Q: The target is the arsenical resistance operon repressor, with this sequence: MADQLTPTTVFKCLADDNRVRMMLLIAREGELCVCELTCALNESQPKVSRHLAQLRTCGLLSDRRQGQWVYYRLHPDLPGWVHQVLTVVLESNGHWLSPDAKRLEEMGDRPERAAACCPVR

The starting binder is an antibody Fv: VH: EVQLVESGGGLVQPGGSLRLSCAASGFSISLGPMNWVRQAPGKGLEWVSWISATSRKIYYADSVKGRFTISRDNAKNSLSLQMNSLRDEDTAVYYCARNSFVLSGQLLDVWGQGTTVTVSS VL: DIQMTQSPSSVSASVGDRVTITCRASQGISSYLAWYQQKPGKAPKFLIYAASRLASGVPSRFSGSGSGTDFTLTISSLQPEDFATYYCLQGYDFRYTFGGGTKVEIK

Co-folded model of the target and the binder:
């Protein structure tokens, strides 16, 4: 699947501010759940969930389930050129991602982050 | 050009402590997770610990949990492992290793040369 | 934790032989499997990621296959420099586990 990704498909799927931020945060952290991403991006859960579905549909993300938690991660079959693109973007745009990364850092660990985030106040 | 160099190994008595360091060059460790892996003489590879890019998420192998503390200083581009309450079975070569950015959580693509820890009376 | 059962523990083979090494995971790990080569006194060298993809610079005589729980590393025509110990690694849950290793000896 991922070996058959065309550049047009990849860049079209990444042509959104939130989807790029989500891809970079997930890559940097390894995996993240919906609650972590809503807090990091300071966005609503329905909006984050729609973006996750789009990223999964275009073949950039996969998920795994453990108990009640769904964790999103980079698709294991991503072609090497895609990971090089993400690497260059992250290396060159760290300041752009810094507010999102800081909000995530301040949440603490899962599940403590989930409890803090999910009460949403 | 991408390189990891471990230091701090040596001979220590049971119950003692050592602090290992890993210096990275040619890339920024702030881009992703970092690991320690060890190999006892004549034995296979054993993962020891994983730390996320921002240090907010840390995992340990059960065999070292409570005794070892992984940490990172992204500004100095360095990784550390504080090892306390050392036991004979902790004798090993200790490697630091980088997660591949795109394959975060899947692959340790860059390894250091290792530093030897010997726990002996 | 996910257990990785690697077999055989060792194999003796001649130059030109086909060598097959297997790893079995205690639960499904999709394609989150890597293979490493380690020569005595050296750090492990990354060979294969995502179960089947060759790392940069790895000779095409190496190949990987499998998904889910059963994985295979194949060396299609063994060369003298392939004398080493090979390890699989699962990366599914970030509490990594290695297989026990397979020592390949050249006759």
């Amino acid at each position: 699947m991922a070996d058959q990704l065309t550049p047009t498909t990849v860049f079209k799927c990444l042509a959104d501010d939130n989807r790029v931020r989500m891809m970079l945060l997930i890559a940097r952290e390894g995996e993240l759940c919906v609650c972590e991403l809503t807090c990091a991006l300071n966005e609503s859960q329905p909006k984050v969930s729609r973006h996750l579905a789009q990223l999964r549909t275009c073949g950039l993300l996969s998920d795994r389930r453990q108990g009640q938690w769904v964790y999103y991660r980079l698709h294991p079959d991503l072609p090497g050129w895609v990971h090089q693109v993400l690497t260059v973007v992250l290396e060159s745009n760290g300041h752009w991602l810094s507010p999102d990364a800081k909000r995530l850092e301040e949440m603490g660990d899962r599940p403590e982050r989930a409890a803090a985030c999910c009460p949403v106040r | 050009e991408v390189q990891l160099v471990e230091s701090g190994g040596g001979l220590v008595q049971p119950g003692g402590s050592l602090r290992l360091s890993c210096a990275a060059s040619g890339f920024s460790i702030s881009l992703g997770p970092m690991n320690w892996v060890r190999q006892a003489p004549g034995k296979g590879l054993e993962w020891v610990s994983w730390i996320s890019a921002t240090s907010r998420k840390i995992y340990y192998a059960d065999s070292v949990k409570g005794r070892f503390t992984i940490s990172r200083d992204n500004a100095k581009n360095s990784l550390s492992l504080q090892m306390n309450s050392l036991r004979d079975e902790d004798t090993a070569v200790y490697y630091c290793a980088r997660n591949s950015f795109v394959l975060s959580g899947q692959l340790l693509d860059v390894w250091g040369q290792g530093t030897t820890v010997t726990v002996s009376s | 934790d996910i257990q990785m059962t690697q077999s055989p523990s060792s194999v003796s083979a001649s130059v030109g032989d086909r060598v097959t090494i297997t790893c079995r995971a205690s639960q499904g790990i999709s394609s989150y499997l890597a293979w490493y080569q380690q020569k005595p006194g050296k750090a492990p060298k990354f060979l294969i990621y995502a179960a089947s993809r060759l790392a940069s610079g790895v000779p095409s005589r190496f190949s990987g296959s499998g998904s889910g729980t059963d994985f295979t590393l194949t060396i299609s025509s063994l060369q003298p420099e392939d004398f080493a110990t090979y390890y699989c690694l699962q990366g599914y849950d970030f509490r990594y586990t290695f297989g026990g290793g397979t020592k390949v000896e050249i006759k």

Where does it sit?

A: Numbering sequentially along each chain, heavy-chain CDR-H2 meets target R28, E29, E36 and E105, while CDR-H3 lies against the target helix carrying H83 and T87. The light chain covers target R64, R73 and the loop at P76 and D77. All structures and outcomes here are computed, with no experimental measurements behind them.

Q: With that design as the reference, what do heavy-chain K57→Q and light-chain Y32→W do?

A: They are expected to hurt. Glutamine lacks the charge for K57's salt bridge to target E36, and tryptophan is bulkier than Y32, which hydrogen-bonds to target S62 and rests against R73 and P76. Either could matter, but the mutant cannot be placed reliably on the target.

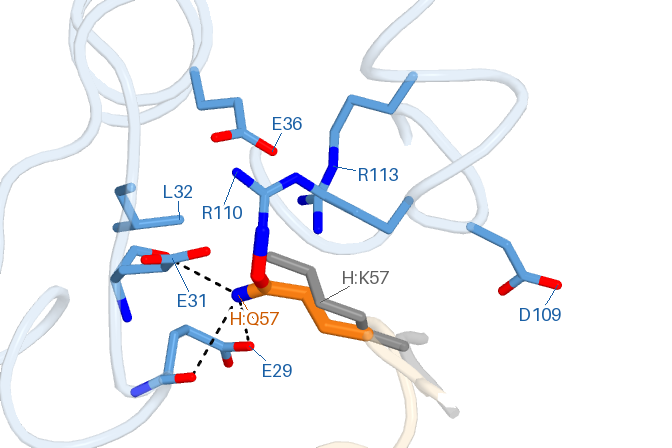
Heavy-chain K57→Q near target E36, R110 and R113, with the old side chain gray, the new one orange and target residues blue. Here and below, any dashes link polar atoms that lie close in one sampled model; the text goes by what most predictions agree on, which may be fewer bonds.

Q: What about heavy-chain P33→D and S104→Q?

A: This mutant underperforms badly in silico. P33 only grazes target R28 and S104 has no consistent partner, so lost contacts explain little. Replacing proline might reshape CDR-H1, though there is no dependable model of the complex to check.

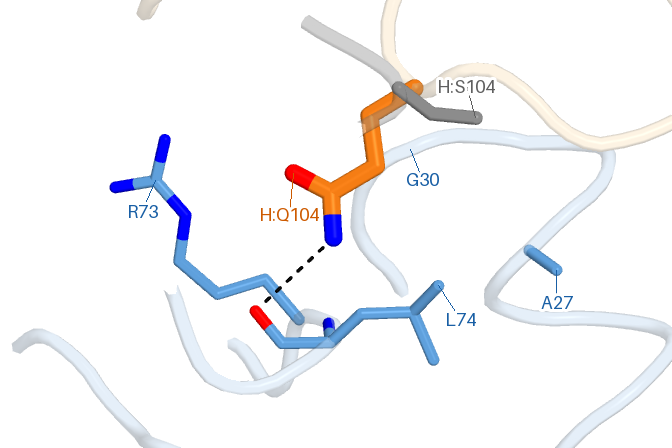
Heavy-chain S104→Q beside target A27, G30, R73 and L74.

Q: And heavy-chain A53→Q with T54→R?

A: The pair is expected to hurt greatly. A53 sits against target R28, while T54 hydrogen-bonds to target E29 and touches E105. Longer side chains may crowd this close approach, but their placement is uncertain.

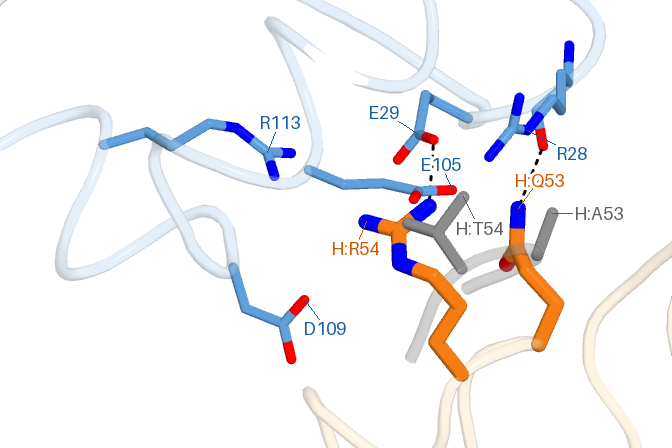
Heavy-chain A53→Q and T54→R near target R28, E29 and E105.

Q: How does heavy-chain T54→H fare with light-chain F94→Y?

A: It underperforms in silico, again without a trustworthy arrangement. Histidine removes the threonine hydroxyl near target E29, while tyrosine adds a hydroxyl where F94 lies against target G30 and E31. Their effects cannot be separated.

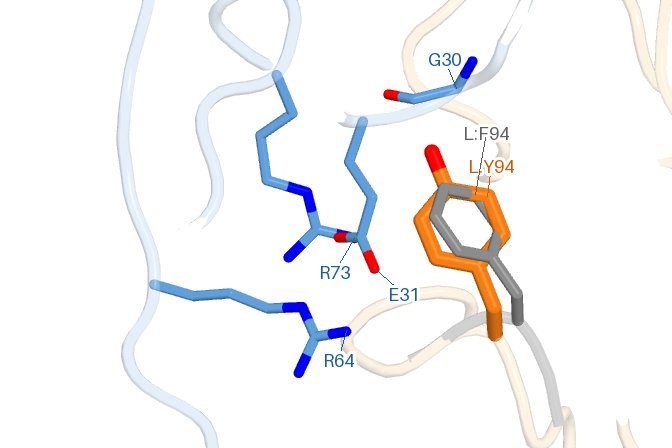
Light-chain F94→Y with target G30, E31, R64 and R73.

Q: Suppose the light chain takes R53→M and Y92→W?

A: Little difference is predicted, so the starting design remains the reference. Methionine gives up R53's salt bridge to target D3 and hydrogen bond to the D77 backbone, merely brushing G80. W92 keeps tyrosine's packing on target R64 and its backbone hydrogen bond to R73. The D3 bridge looks dispensable, unless tryptophan compensates.

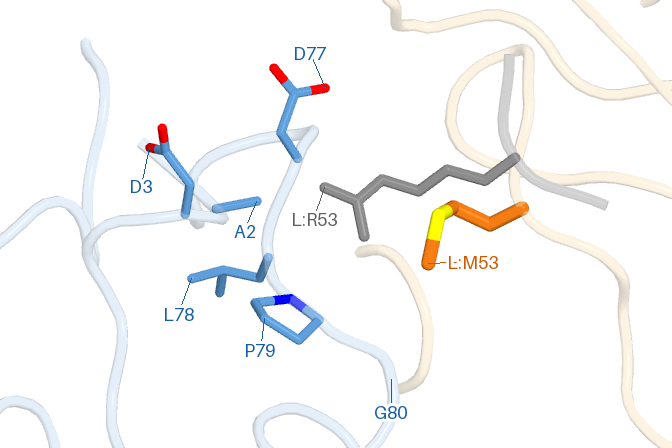
Light-chain R53→M near target D3, D77 and G80.

Q: What comes of heavy-chain L31→Q and light-chain S31→N?

A: They come out about level in silico, and neither is kept. Glutamine loosens leucine's packing against target L90 and E91. Asparagine, where serine hardly reaches the target, touches P76 and hydrogen-bonds to D77. The loss and gain may cancel.

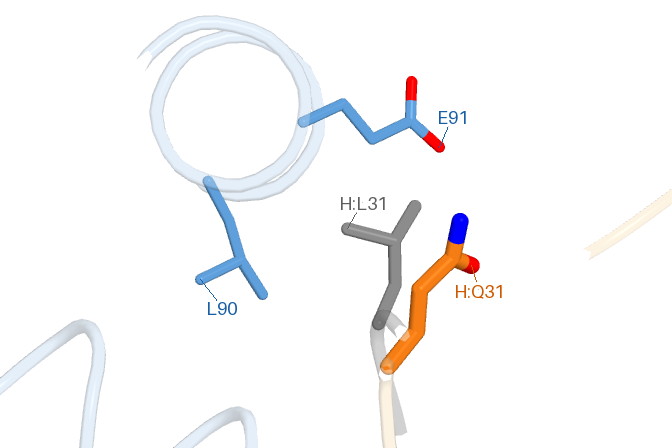
Heavy-chain L31→Q beside target L90 and E91.

Q: How about heavy-chain T54→S and K57→R?

A: This mutant outperforms the reference in silico and replaces it. Serine keeps threonine's contacts and adds a backbone hydrogen bond to target E29. Arginine retains the salt bridge to target E36, hydrogen-bonds to the E31 backbone, and avoids lysine's closeness to target R110 and R113. Better hydrogen bonding and less charge repulsion are both plausible contributors.

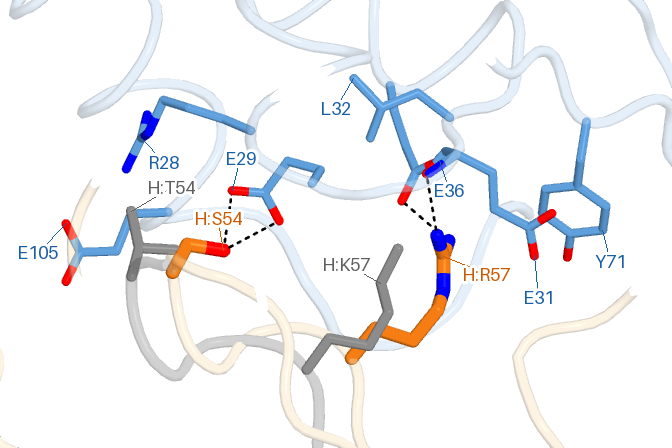
Heavy-chain T54→S and K57→R among target E29, E31, E36 and E105.

Q: What does heavy-chain Q106→W do from there?

A: It is expected to help, and it is carried forward. Its own contacts hardly say why: glutamine skims target R73, and tryptophan skims P76. Elsewhere, heavy-chain S52 and V102 gain packing on target E29 and Q84 respectively, and light-chain S31 hydrogen-bonds to target D77, although light-chain Y92 loses packing on R73. The large ring may settle the loops indirectly.

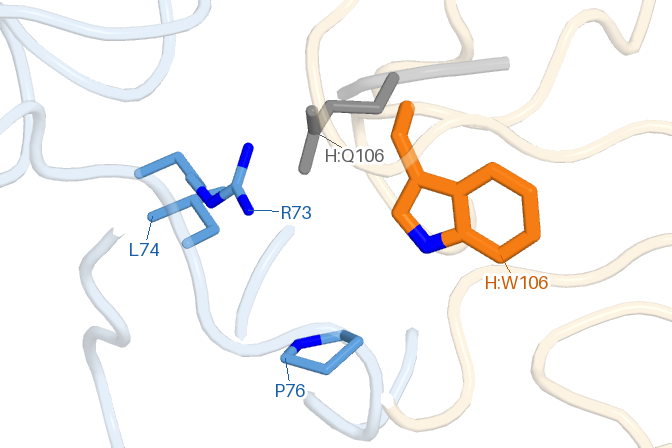
Heavy-chain Q106→W near target R73, L74 and P76.

Q: And heavy-chain S104→P?

A: That underperforms in silico. In this reference, serine hydrogen-bonds to the backbone of target P76. Proline cannot donate that bond and leans on target L78 and H83 instead. Heavy-chain W106 gains packing, but light-chain Y32 loses a hydrogen bond to target R73, and heavy-chain S52 eases off target E29. The new packing apparently fails to cover those losses.

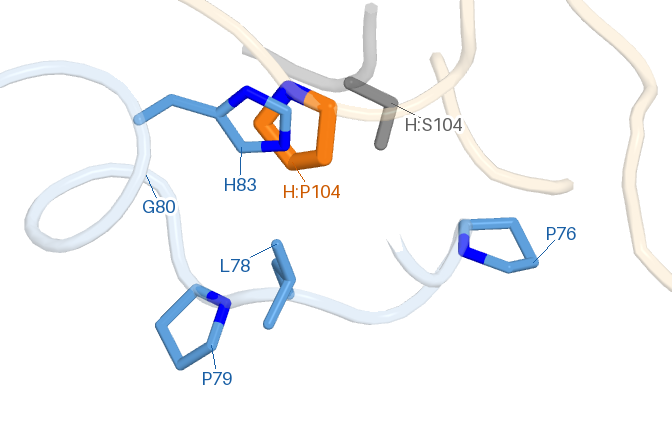
Heavy-chain S104→P with target P76, L78, G80 and H83.

Q: What happens with heavy-chain Y59→F and G105→D?

A: They are expected to hurt severely. Phenylalanine lacks the hydroxyl for Y59's hydrogen bond to target E31. Aspartate adds bulk and charge where a flexible glycine just reaches target H83. No reliable complex emerges, so either could be responsible.

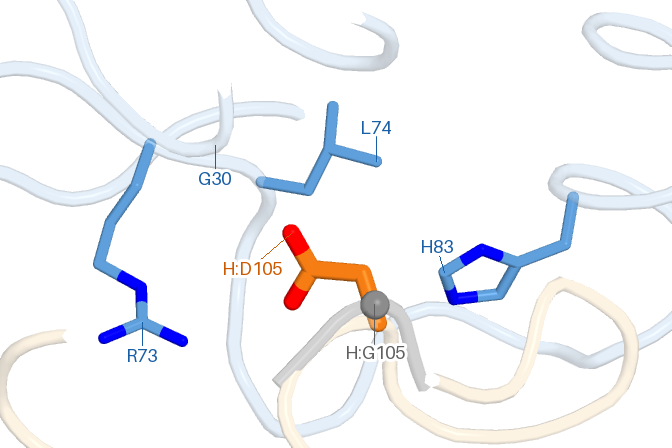
Heavy-chain G105→D near target G30, R73, L74 and H83.

Q: What of heavy-chain S54→H with light-chain D93→Y?

A: In silico, it underperforms by a wide margin. Histidine hydrogen-bonds to target R28 and E105, but serine's bonds to target E29 vanish, as does heavy-chain S52's hold on that glutamate. Y93 lies against target R64 just as aspartate does. Losing E29 seems the likelier cause, though the changes are not isolated.

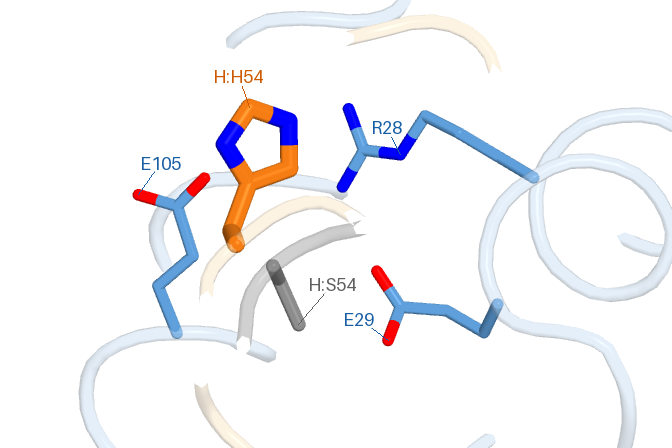
Heavy-chain S54→H beside target R28, E29 and E105.

Q: How do heavy-chain F101→I and light-chain R53→K compare with the reference?

A: Together they are expected to help, making this mutant the reference. Isoleucine preserves phenylalanine's packing and backbone hydrogen bond with target T87. Lysine keeps the bond to the target D77 backbone but loses arginine's packing there, and light-chain Y92 regains packing on target R73. Such modest shifts do not clearly explain the gain.

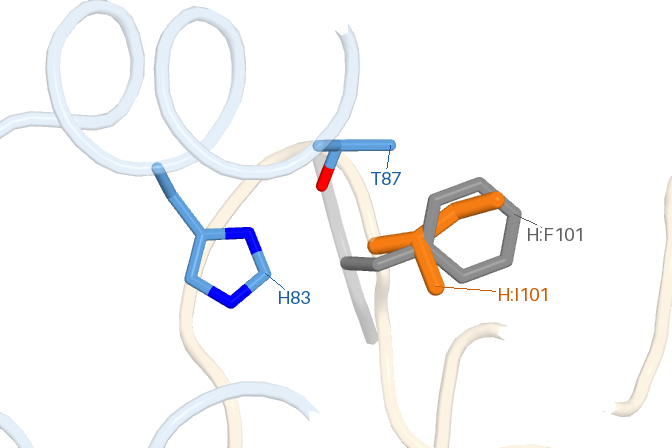
Heavy-chain F101→I next to target H83 and T87.

Q: What if heavy-chain R57→K and light-chain K53→R restore the original residues?

A: The prediction is roughly a tie, and the reference stands. K57 loses arginine's salt bridge to target E36 and hydrogen bond to the P119 backbone, and scarcely meets Y71. Light-chain R53 adds packing on target D77 and a bond to the L78 backbone. These may offset each other, or neither choice may matter much.

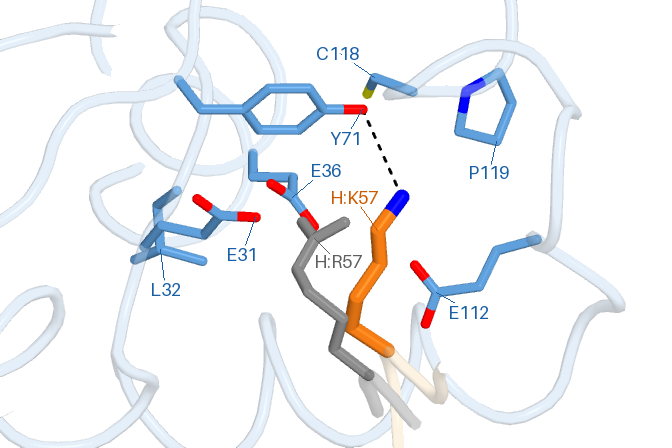
Heavy-chain R57→K among target E36, Y71 and P119.

Q: How does heavy-chain S104→P behave in the present reference?

A: Here it underperforms heavily in silico. Proline presses on target H83, which serine only brushes, and neighbouring residues gain some packing. However, heavy-chain I101 loses its backbone hydrogen bond to target T87, heavy-chain V102 leaves target Q84, and light-chain S31 loses its bond to target D77. In both settings, proline's rigid backbone may shift CDR-H3 at the expense of hydrogen bonds elsewhere.

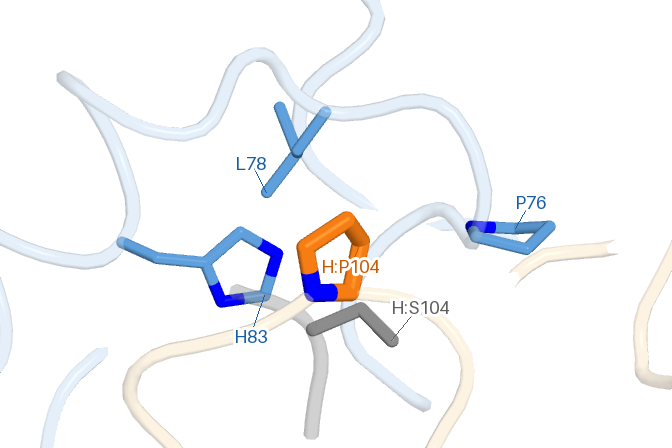
Heavy-chain S104→P beside target P76, L78 and H83.

Q: Which design is best overall?

A: The one carrying heavy-chain T54→S, K57→R, F101→I and Q106→W with light-chain R53→K. It far outperforms the start in silico, and its interface is predicted with confidence. Its sequence is: VH: EVQLVESGGGLVQPGGSLRLSCAASGFSISLGPMNWVRQAPGKGLEWVSWISASSRRIYYADSVKGRFTISRDNAKNSLSLQMNSLRDEDTAVYYCARNSIVLSGWLLDVWGQGTTVTVSS VL: DIQMTQSPSSVSASVGDRVTITCRASQGISSYLAWYQQKPGKAPKFLIYAASKLASGVPSRFSGSGSGTDFTLTISSLQPEDFATYYCLQGYDFRYTFGGGTKVEIK

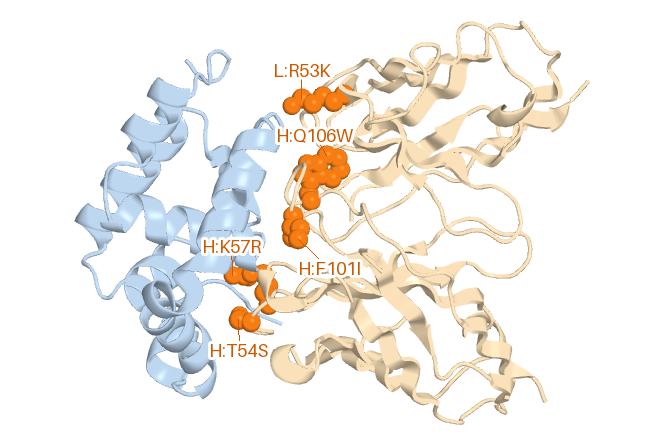
The whole final complex, with the target pale blue, the binder pale orange and side chains that differ from the start as orange spheres.

Q: So what does this target want from a binder?

A: The predictions favor a heavy-chain CDR-H2 that complements the target's acidic patch: small hydroxyl residues at 52 and 54 for E29, tyrosine at 59 for E31, and positive side chains at 56 and 57 for E36. They also favor hydrophobic heavy-chain residues at 31, 101 and 102 along the target helix from Q84 to E91, and tryptophan at 106, the only change expected to help when tried alone.

On the light chain, the favored design sets aromatics at 32 and 92 around target R73 and at 94 against G30 and E31, with hydrogen-bond donors at 31 and 53 facing target D77. Light-chain position 53 appears fairly tolerant.

The clearest thing to avoid is proline at heavy-chain 104. Bulky residues at heavy-chain 54 also look unfavorable, as does aspartate at heavy-chain 33 or 105, although those predictions all come from paired changes.